The target was an isochorismatase from Gammaproteobacteria.

Target sequence: MNKALIAIDFINDIVDAKGKIPSCAEQVKTHRVIDKANLAISWARNQHIPVIFVKVGFQDNYFAQPKHSPIFGKADQFGALNLSGWGTEFHCDLDVQPHDSVVIKPRVNPFYNTSLDAMLRANKIEQLYFCGVSTSWAIQSAVRDAHDRDYQVHLITDACASHSYEDHQASLAMLERLVTPHLAEEL

Starting minibinder sequence: MRLTVSEGYRIARRDAEVRELVAGNMAPIWVYAIVNEILAADPDVSPEELLRRVRARIRELKREDEQ

In silico complex, binder last:
Amino acid sequence: MNKALIAIDFINDIVDAKGKIPSCAEQVKTHRVIDKANLAISWARNQHIPVIFVKVGFQDNYFAQPKHSPIFGKADQFGALNLSGWGTEFHCDLDVQPHDSVVIKPRVNPFYNTSLDAMLRANKIEQLYFCGVSTSWAIQSAVRDAHDRDYQVHLITDACASHSYEDHQASLAMLERLVTPHLAEEL
Amino acid sequence: MRLTVSEGYRIARRDAEVRELVAGNMAPIWVYAIVNEILAADPDVSPEELLRRVRARIRELKREDEQ
Repeated sequence: MNKALIAIDFINDIVDAKGKIPSCAEQVKTHRVIDKANLAISWARNQHIPVIFVKVGFQDNYFAQPKHSPIFGKADQFGALNLSGWGTEFHCDLDVQPHDSVVIKPRVNPFYNTSLDAMLRANKIEQLYFCGVSTSWAIQSAVRDAHDRDYQVHLITDACASHSYEDHQASLAMLERLVTPHLAEEL
Repeated sequence: MRLTVSEGYRIARRDAEVRELVAGNMAPIWVYAIVNEILAADPDVSPEELLRRVRARIRELKREDEQ
């Protein structure tokens, strides 16, 4: 069966201490989450599995930002998630190659209003391996949506993080019936 | 010792007034952003003063939304 590795929202605003909304930065650093993601990426490259990177963001005028959203509604006031800025660049330690596909999503869910599903169908992908941030939001939405699209879902649990380890573990518990779990080193 | 962003977030999260101000329409991600702004401007801020500034900033943001 054809596989893809999907790495979600490893962008500076969220995972770097100098980001605008660095909610996952402490957990990503403490648990070496980028290092685990890079192990998964190396595994994918060695198996000739395509690697897809996802980022969330808005253009300079923030026209696509939902102003009443509790999670997006302040982005323009802080200059957060600006697609022209450093905040939406991938973390400098992340193994991103020029030929890797990049998906820009306007919301939490990487399938919502993106070409992600079209890319996966065009390559006859049936198995998805997720890593990224946050476990409680983007990963949660991605896994549930992928399941409803009839993908076989794998989750690289040590290559994910939330704003706390407690929320990360709670999110994994909610998803355990939908995913085959992996540790990055065991792929 | 200087507060980290995560420590400042936890201080703010425990405050009943902050909880009430953010209820319904403000996700925790923006409390992180506010704490980050304050610590960037005043790395030696006390926990008490941090909390005062977090409350004020949330109120300011809510007034801006109403306009």

All structures were predicted, and every statement about binding was inferred from them rather than measured.

## Design 1: E64L

The edit E64L, in helix 4 of the binder, left expected binding about the same. E64 had formed a hydrogen bond with target Q77, whereas leucine only grazed that residue, suggesting that the bond contributed little. The starting design remained the running best.

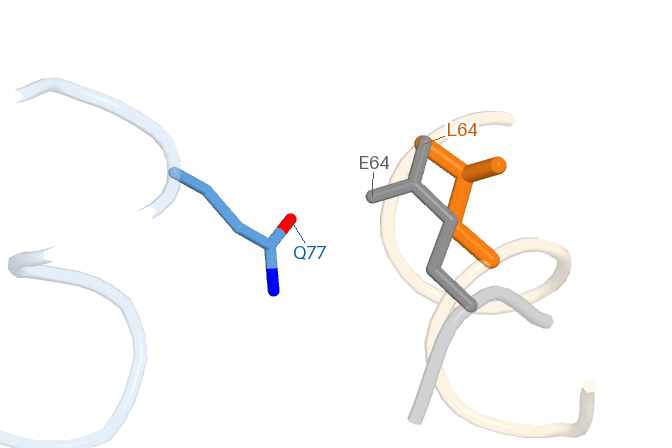
E64L beside target Q77, with the old side chain in gray, the new one in orange and the target in blue. The close-ups each come from a single predicted structure, whose polar contacts are dashed; some don't hold up in repeat predictions, and the text doesn't count them.

## Design 2: A27D

With A27D, in the loop before helix 3, the design was expected to be a stronger binder and became the running best. Like alanine, aspartate rested against target P70 and I71 and shared a backbone hydrogen bond with P70. Nearby, binder M26 gained contact with target K74 and binder I29 with target S23, while binder Y32 left target H163. Any benefit may therefore have been indirect.

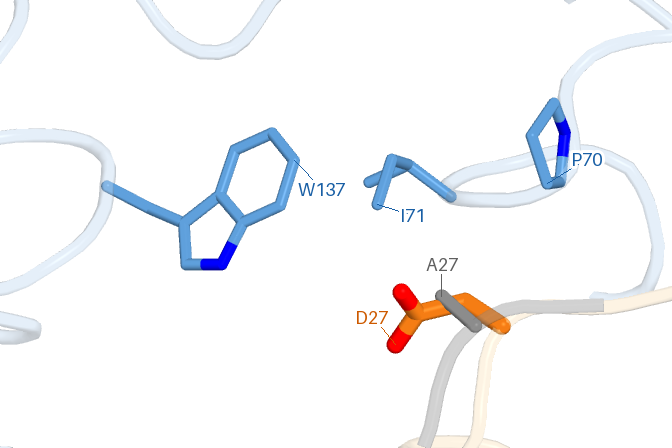
A27D with target P70, I71 and W137.

## Design 3: D27M and A33Q

Combining D27M in the loop with A33Q in helix 3 gave a far weaker predicted binder, which could not be placed reliably on the target. A33 had lain against target F78, where glutamine may have been too large, but the effects of the two edits could not be separated.

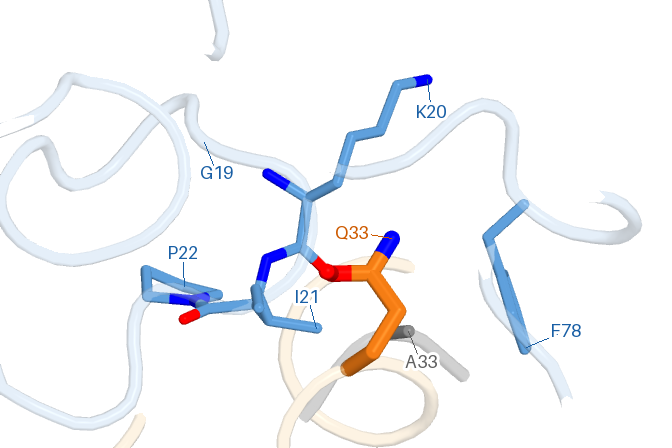
A33Q with target G19 to P22 and F78.

## Design 4: E37Y

E37Y, in helix 3, was expected to weaken binding. The glutamate had packed against target F78, and although an aromatic ring might seem a natural partner for phenylalanine, the tyrosine design had no well-defined binding mode. The cause remained unclear.

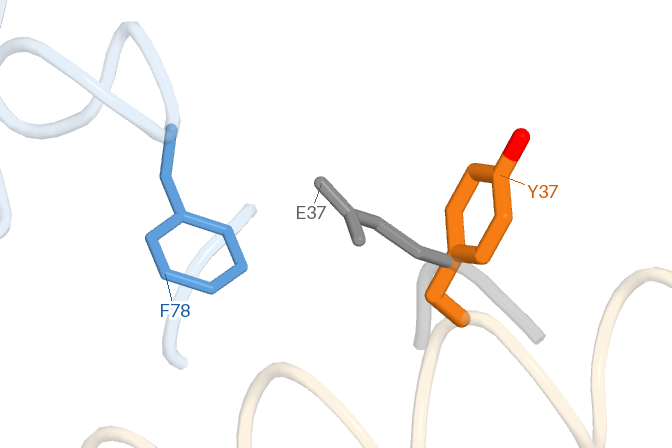
E37Y beside target F78.

## Design 5: R57D

The design carrying R57D in helix 4 was predicted to be a weaker binder. Arginine had brushed target F78, while aspartate made no lasting contact. Binder I29 also lost target S23, and binder E64 its hydrogen bond to target Q77. Reversing the charge may have disturbed how the helices sat against the target.

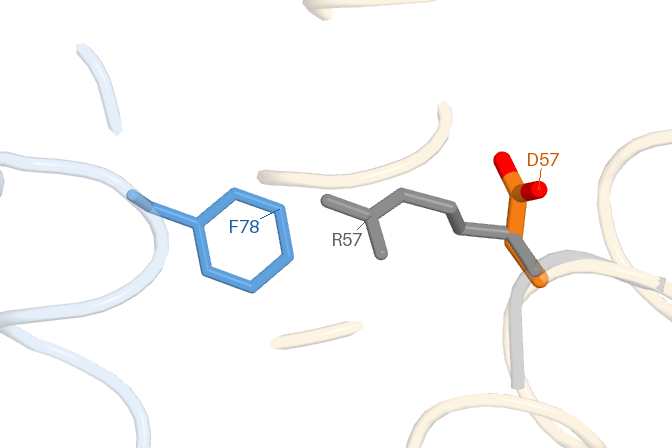
R57D near target F78.

## Design 6: W30F and D65E

Together, W30F in helix 3 and D65E in helix 4 lowered the expected binding strength, and no dependable complex emerged. W30 had nestled among target I21, I71, F72, K74, A75, F78 and A80, hydrogen bonding to the backbone of P70 and I71, while D65 had formed a salt bridge with target K74. Phenylalanine is smaller and lacks the indole NH, making it a plausible cause, although neither edit was tested alone.

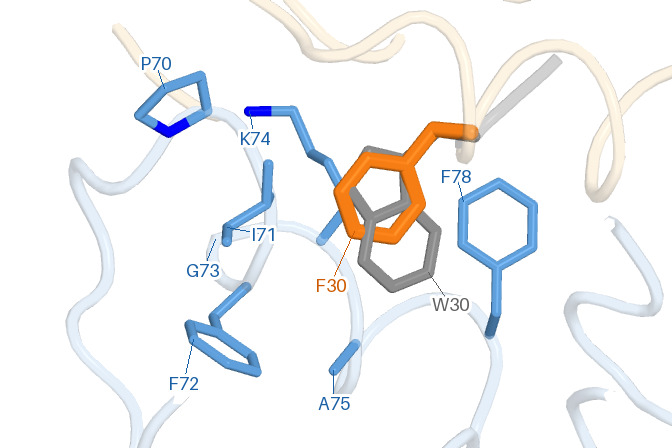
W30F among target P70 to A75 and F78.

## Design 7: N36Q

N36Q, in helix 3, produced what was expected to be a far stronger binder, and it joined A27D in the running best. Asparagine had hydrogen bonded to the backbone of target G19. Glutamine, longer by one methylene group, instead lay along target K18, G19 and P22. Binder Y32 also regained target H163, now with a hydrogen bond, although binder I29 lost target S23. The extra reach probably let a neutral amide fit this target loop more closely.

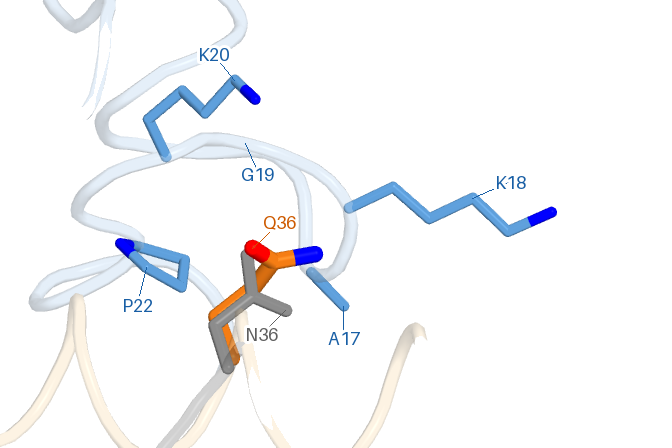
N36Q beside target A17 to K20 and P22.

## Design 8: Q36K

Predicted binding fell sharply with Q36K. Where glutamine had fitted against target K18, G19 and P22, lysine left the binder's placement uncertain. This target loop already carries K18 and K20, so charge repulsion, together with loss of the amide, was a reasonable explanation.

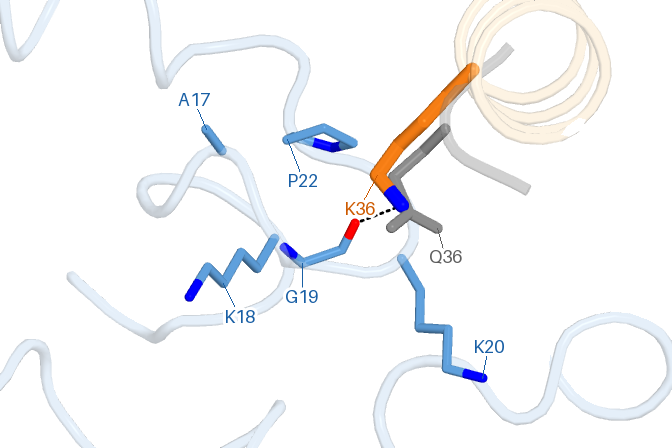
Q36K beside target A17 to K20 and P22.

## Design 9: V5L and Q36N

V5L in helix 1, paired with the reversion Q36N, was expected to make a much weaker binder. Leucine kept valine's contact with target P22. Asparagine touched P22 and bonded to the backbone of target G19, but no longer reached K18. Binder R10 lost its salt bridge to target E26, although hydrogen bonds appeared elsewhere. Given design 7, the shorter amide probably contributed, while the effect of V5L was unresolved.

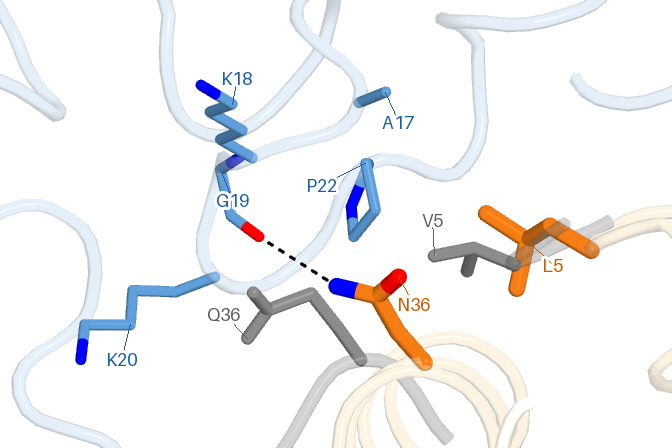
Q36N and V5L with target A17 to K20 and P22.

## Design 10: V5F and R57V

A far weaker binder was predicted when V5F was combined with R57V. Phenylalanine still met target P22, but valine lost arginine's faint contacts with target Q77 and F78. Binder Y32 exchanged target H163 for I21, binder S6 left target E26, and binder Q36 gained hydrogen bonds to the target backbone at A17 and G19. These scattered changes suggested a less favorable seating of the binder, attributable to either edit or both.

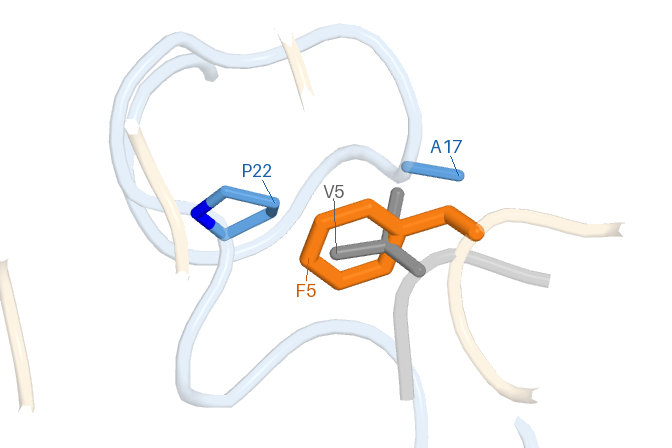
V5F with target A17 and P22.

## Design 11: R14D and Q36N

With R14D in helix 1 and Q36N, the design was expected to bind much more weakly. Neither residue at position 14 engaged the target steadily. Asparagine traded the packing along target K18, G19 and P22 for a hydrogen bond to the G19 backbone, and binder Y32 lost its bond to target H163. This largely reversed the changes of design 7, pointing to Q36N as the likelier cause.

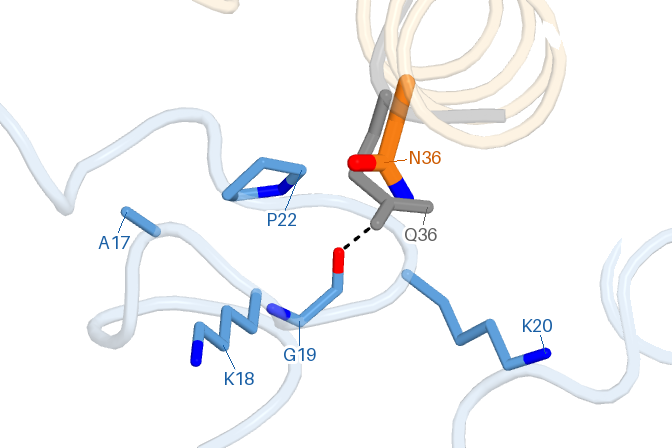
Q36N beside target A17 to K20 and P22.

## Design 12: Y9W

Y9W, in helix 1, made no appreciable difference to predicted binding and was not kept. Tryptophan packed against target H163, which tyrosine had only skimmed, but binder I29 lost contact with target I21. The gain and loss may have offset each other.

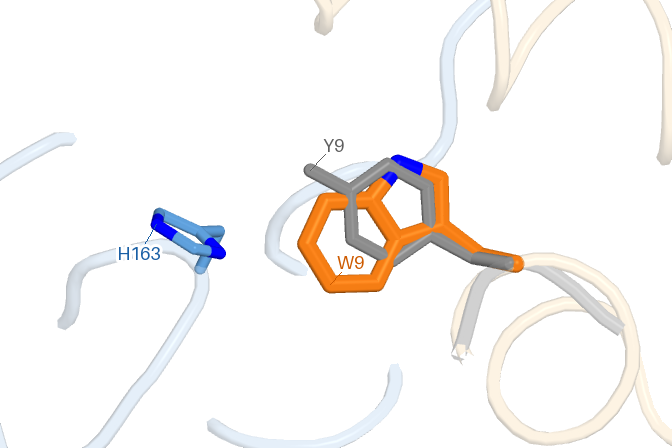
Y9W beside target H163.

## Design 13: R14D and M26I

R14D and the loop edit M26I yielded a stronger expected binder, and both entered the running best. Position 14 still had no steady partner, and isoleucine made less contact with target K74 than methionine had. Binder R57 settled against target F78, while binder Y32 lost its hydrogen bond to target H163. These contacts did not clearly explain the improvement, and neither edit could be credited alone.

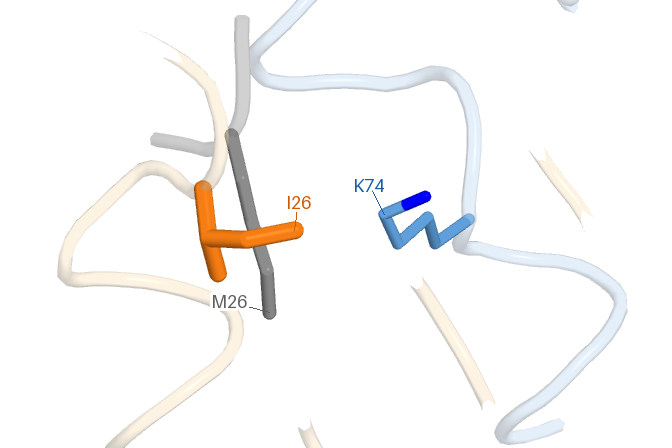
M26I beside target K74.

## Design 14: I26W

After I26W, the design was expected to bind about as well as the running best, so isoleucine stayed. Tryptophan restored packing against target K74, and binder Y9 and Y32 gained interactions with target H163. However, binder R57 lost target F78 and binder L61 lost K74. The larger ring seemed to redistribute contacts without a net benefit.

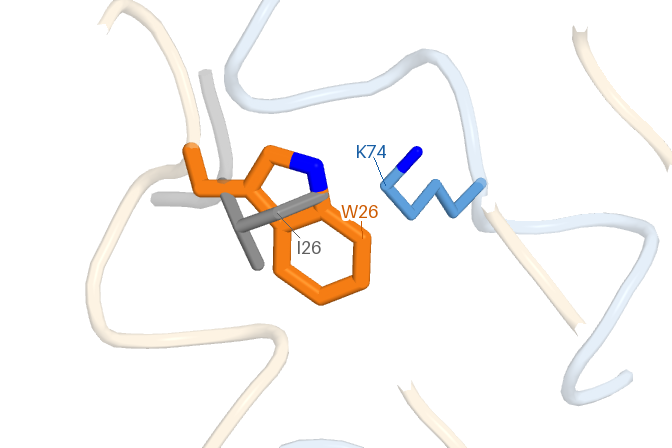
I26W beside target K74.

## Design 15: W30I

W30I was predicted to give a far weaker binder, with no trustworthy position on the target. Tryptophan had filled the site lined by target I21, I71, F72, K74, A75 and F78 and bonded to the P70 backbone. Isoleucine offers neither a broad ring nor a side-chain hydrogen bond donor. Consistent with design 6, hydrophobicity alone appeared insufficient here.

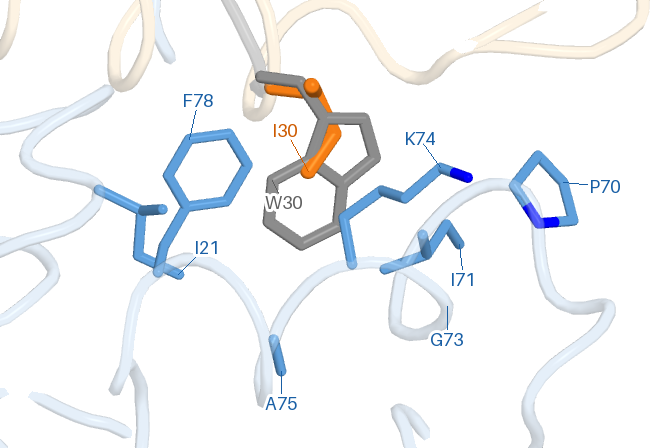
W30I among target I21, P70, I71, K74, A75 and F78.

## Design 16: Y32M

Expected binding was essentially unchanged by Y32M in helix 3, and the edit was not carried forward. Tyrosine had touched target P22, S23 and H163, whereas methionine retained only P22. Binder V5 also lost target P22, and binder Q36 lost target K18. The aromatic ring thus seemed dispensable, provided another sizeable side chain took its place.

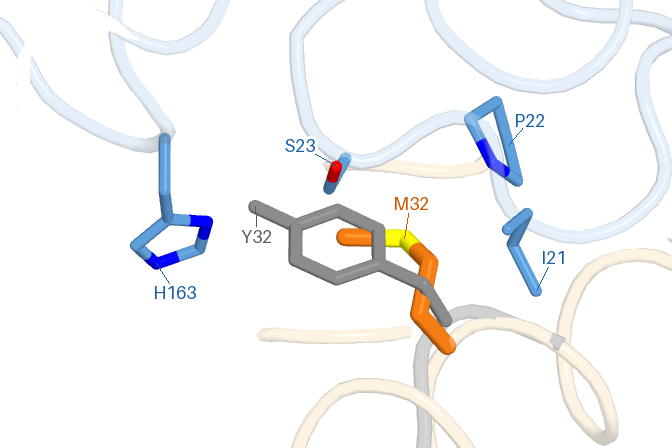
Y32M with target I21, P22, S23 and H163.

## Design 17: I29M

I29M, in helix 3, was expected to make a weaker binder. Methionine kept isoleucine's contact with target I21 and also reached target I71, but binder W30 lost I71 and binder V5 lost target P22. The longer, more flexible side chain may have intruded on the neighboring tryptophan's packing.

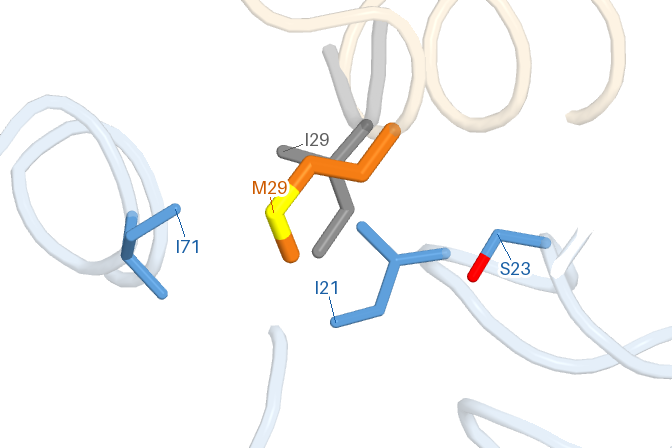
I29M with target I21, S23 and I71.

## Design 18: I29E

A much weaker binder was predicted for I29E, and its orientation on the target was unresolved. Isoleucine had made a nonpolar contact with target I21, where burying a carboxylate would probably be costly. Together with I29M, this suggested that both shape and hydrophobicity mattered at position 29.

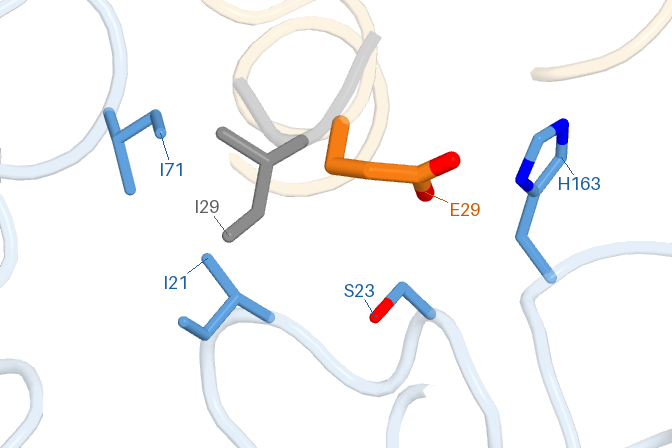
I29E with target I21, S23, I71 and H163.

## The resulting binder and the target's preferences

The best design overall was design 13, which carried R14D, M26I, A27D and N36Q. It had a confidently predicted interface and was expected to be a far stronger binder than the starting design.

Final sequence: MRLTVSEGYRIARDDAEVRELVAGNIDPIWVYAIVQEILAADPDVSPEELLRRVRARIRELKREDEQ

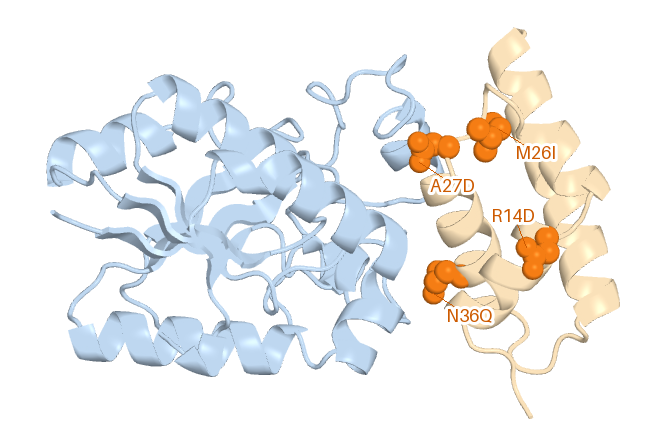
The final complex, with the target in pale blue, the binder in pale orange and the side chains that differ from the start as orange spheres.

The predictions favored an interface built around binder helix 3. Its key residues were tryptophan at position 30, between target I21, I71 and F78; a compact, branched hydrophobic residue at 29, against target I21; and glutamine at 36, along the target loop from K18 to P22. Binder A33, I34, E37, R57 and L61 surrounded target F78, while salt bridges joined binder R10 to target E26 and binder D65 to target K74, although most of these positions were not tested alone. Aspartate was favored at 27, as was the pair D14 and I26, for reasons the contacts left unclear.

Binder positions 9, 26 and 32 tolerated other large side chains without predicted gain. The predictions disfavored shrinking W30, lengthening or charging I29, placing asparagine or lysine at 36, and introducing tyrosine at 37 or aspartate at 57. Across the series, a close fit at the key positions appeared to matter more than additional contacts at the edges.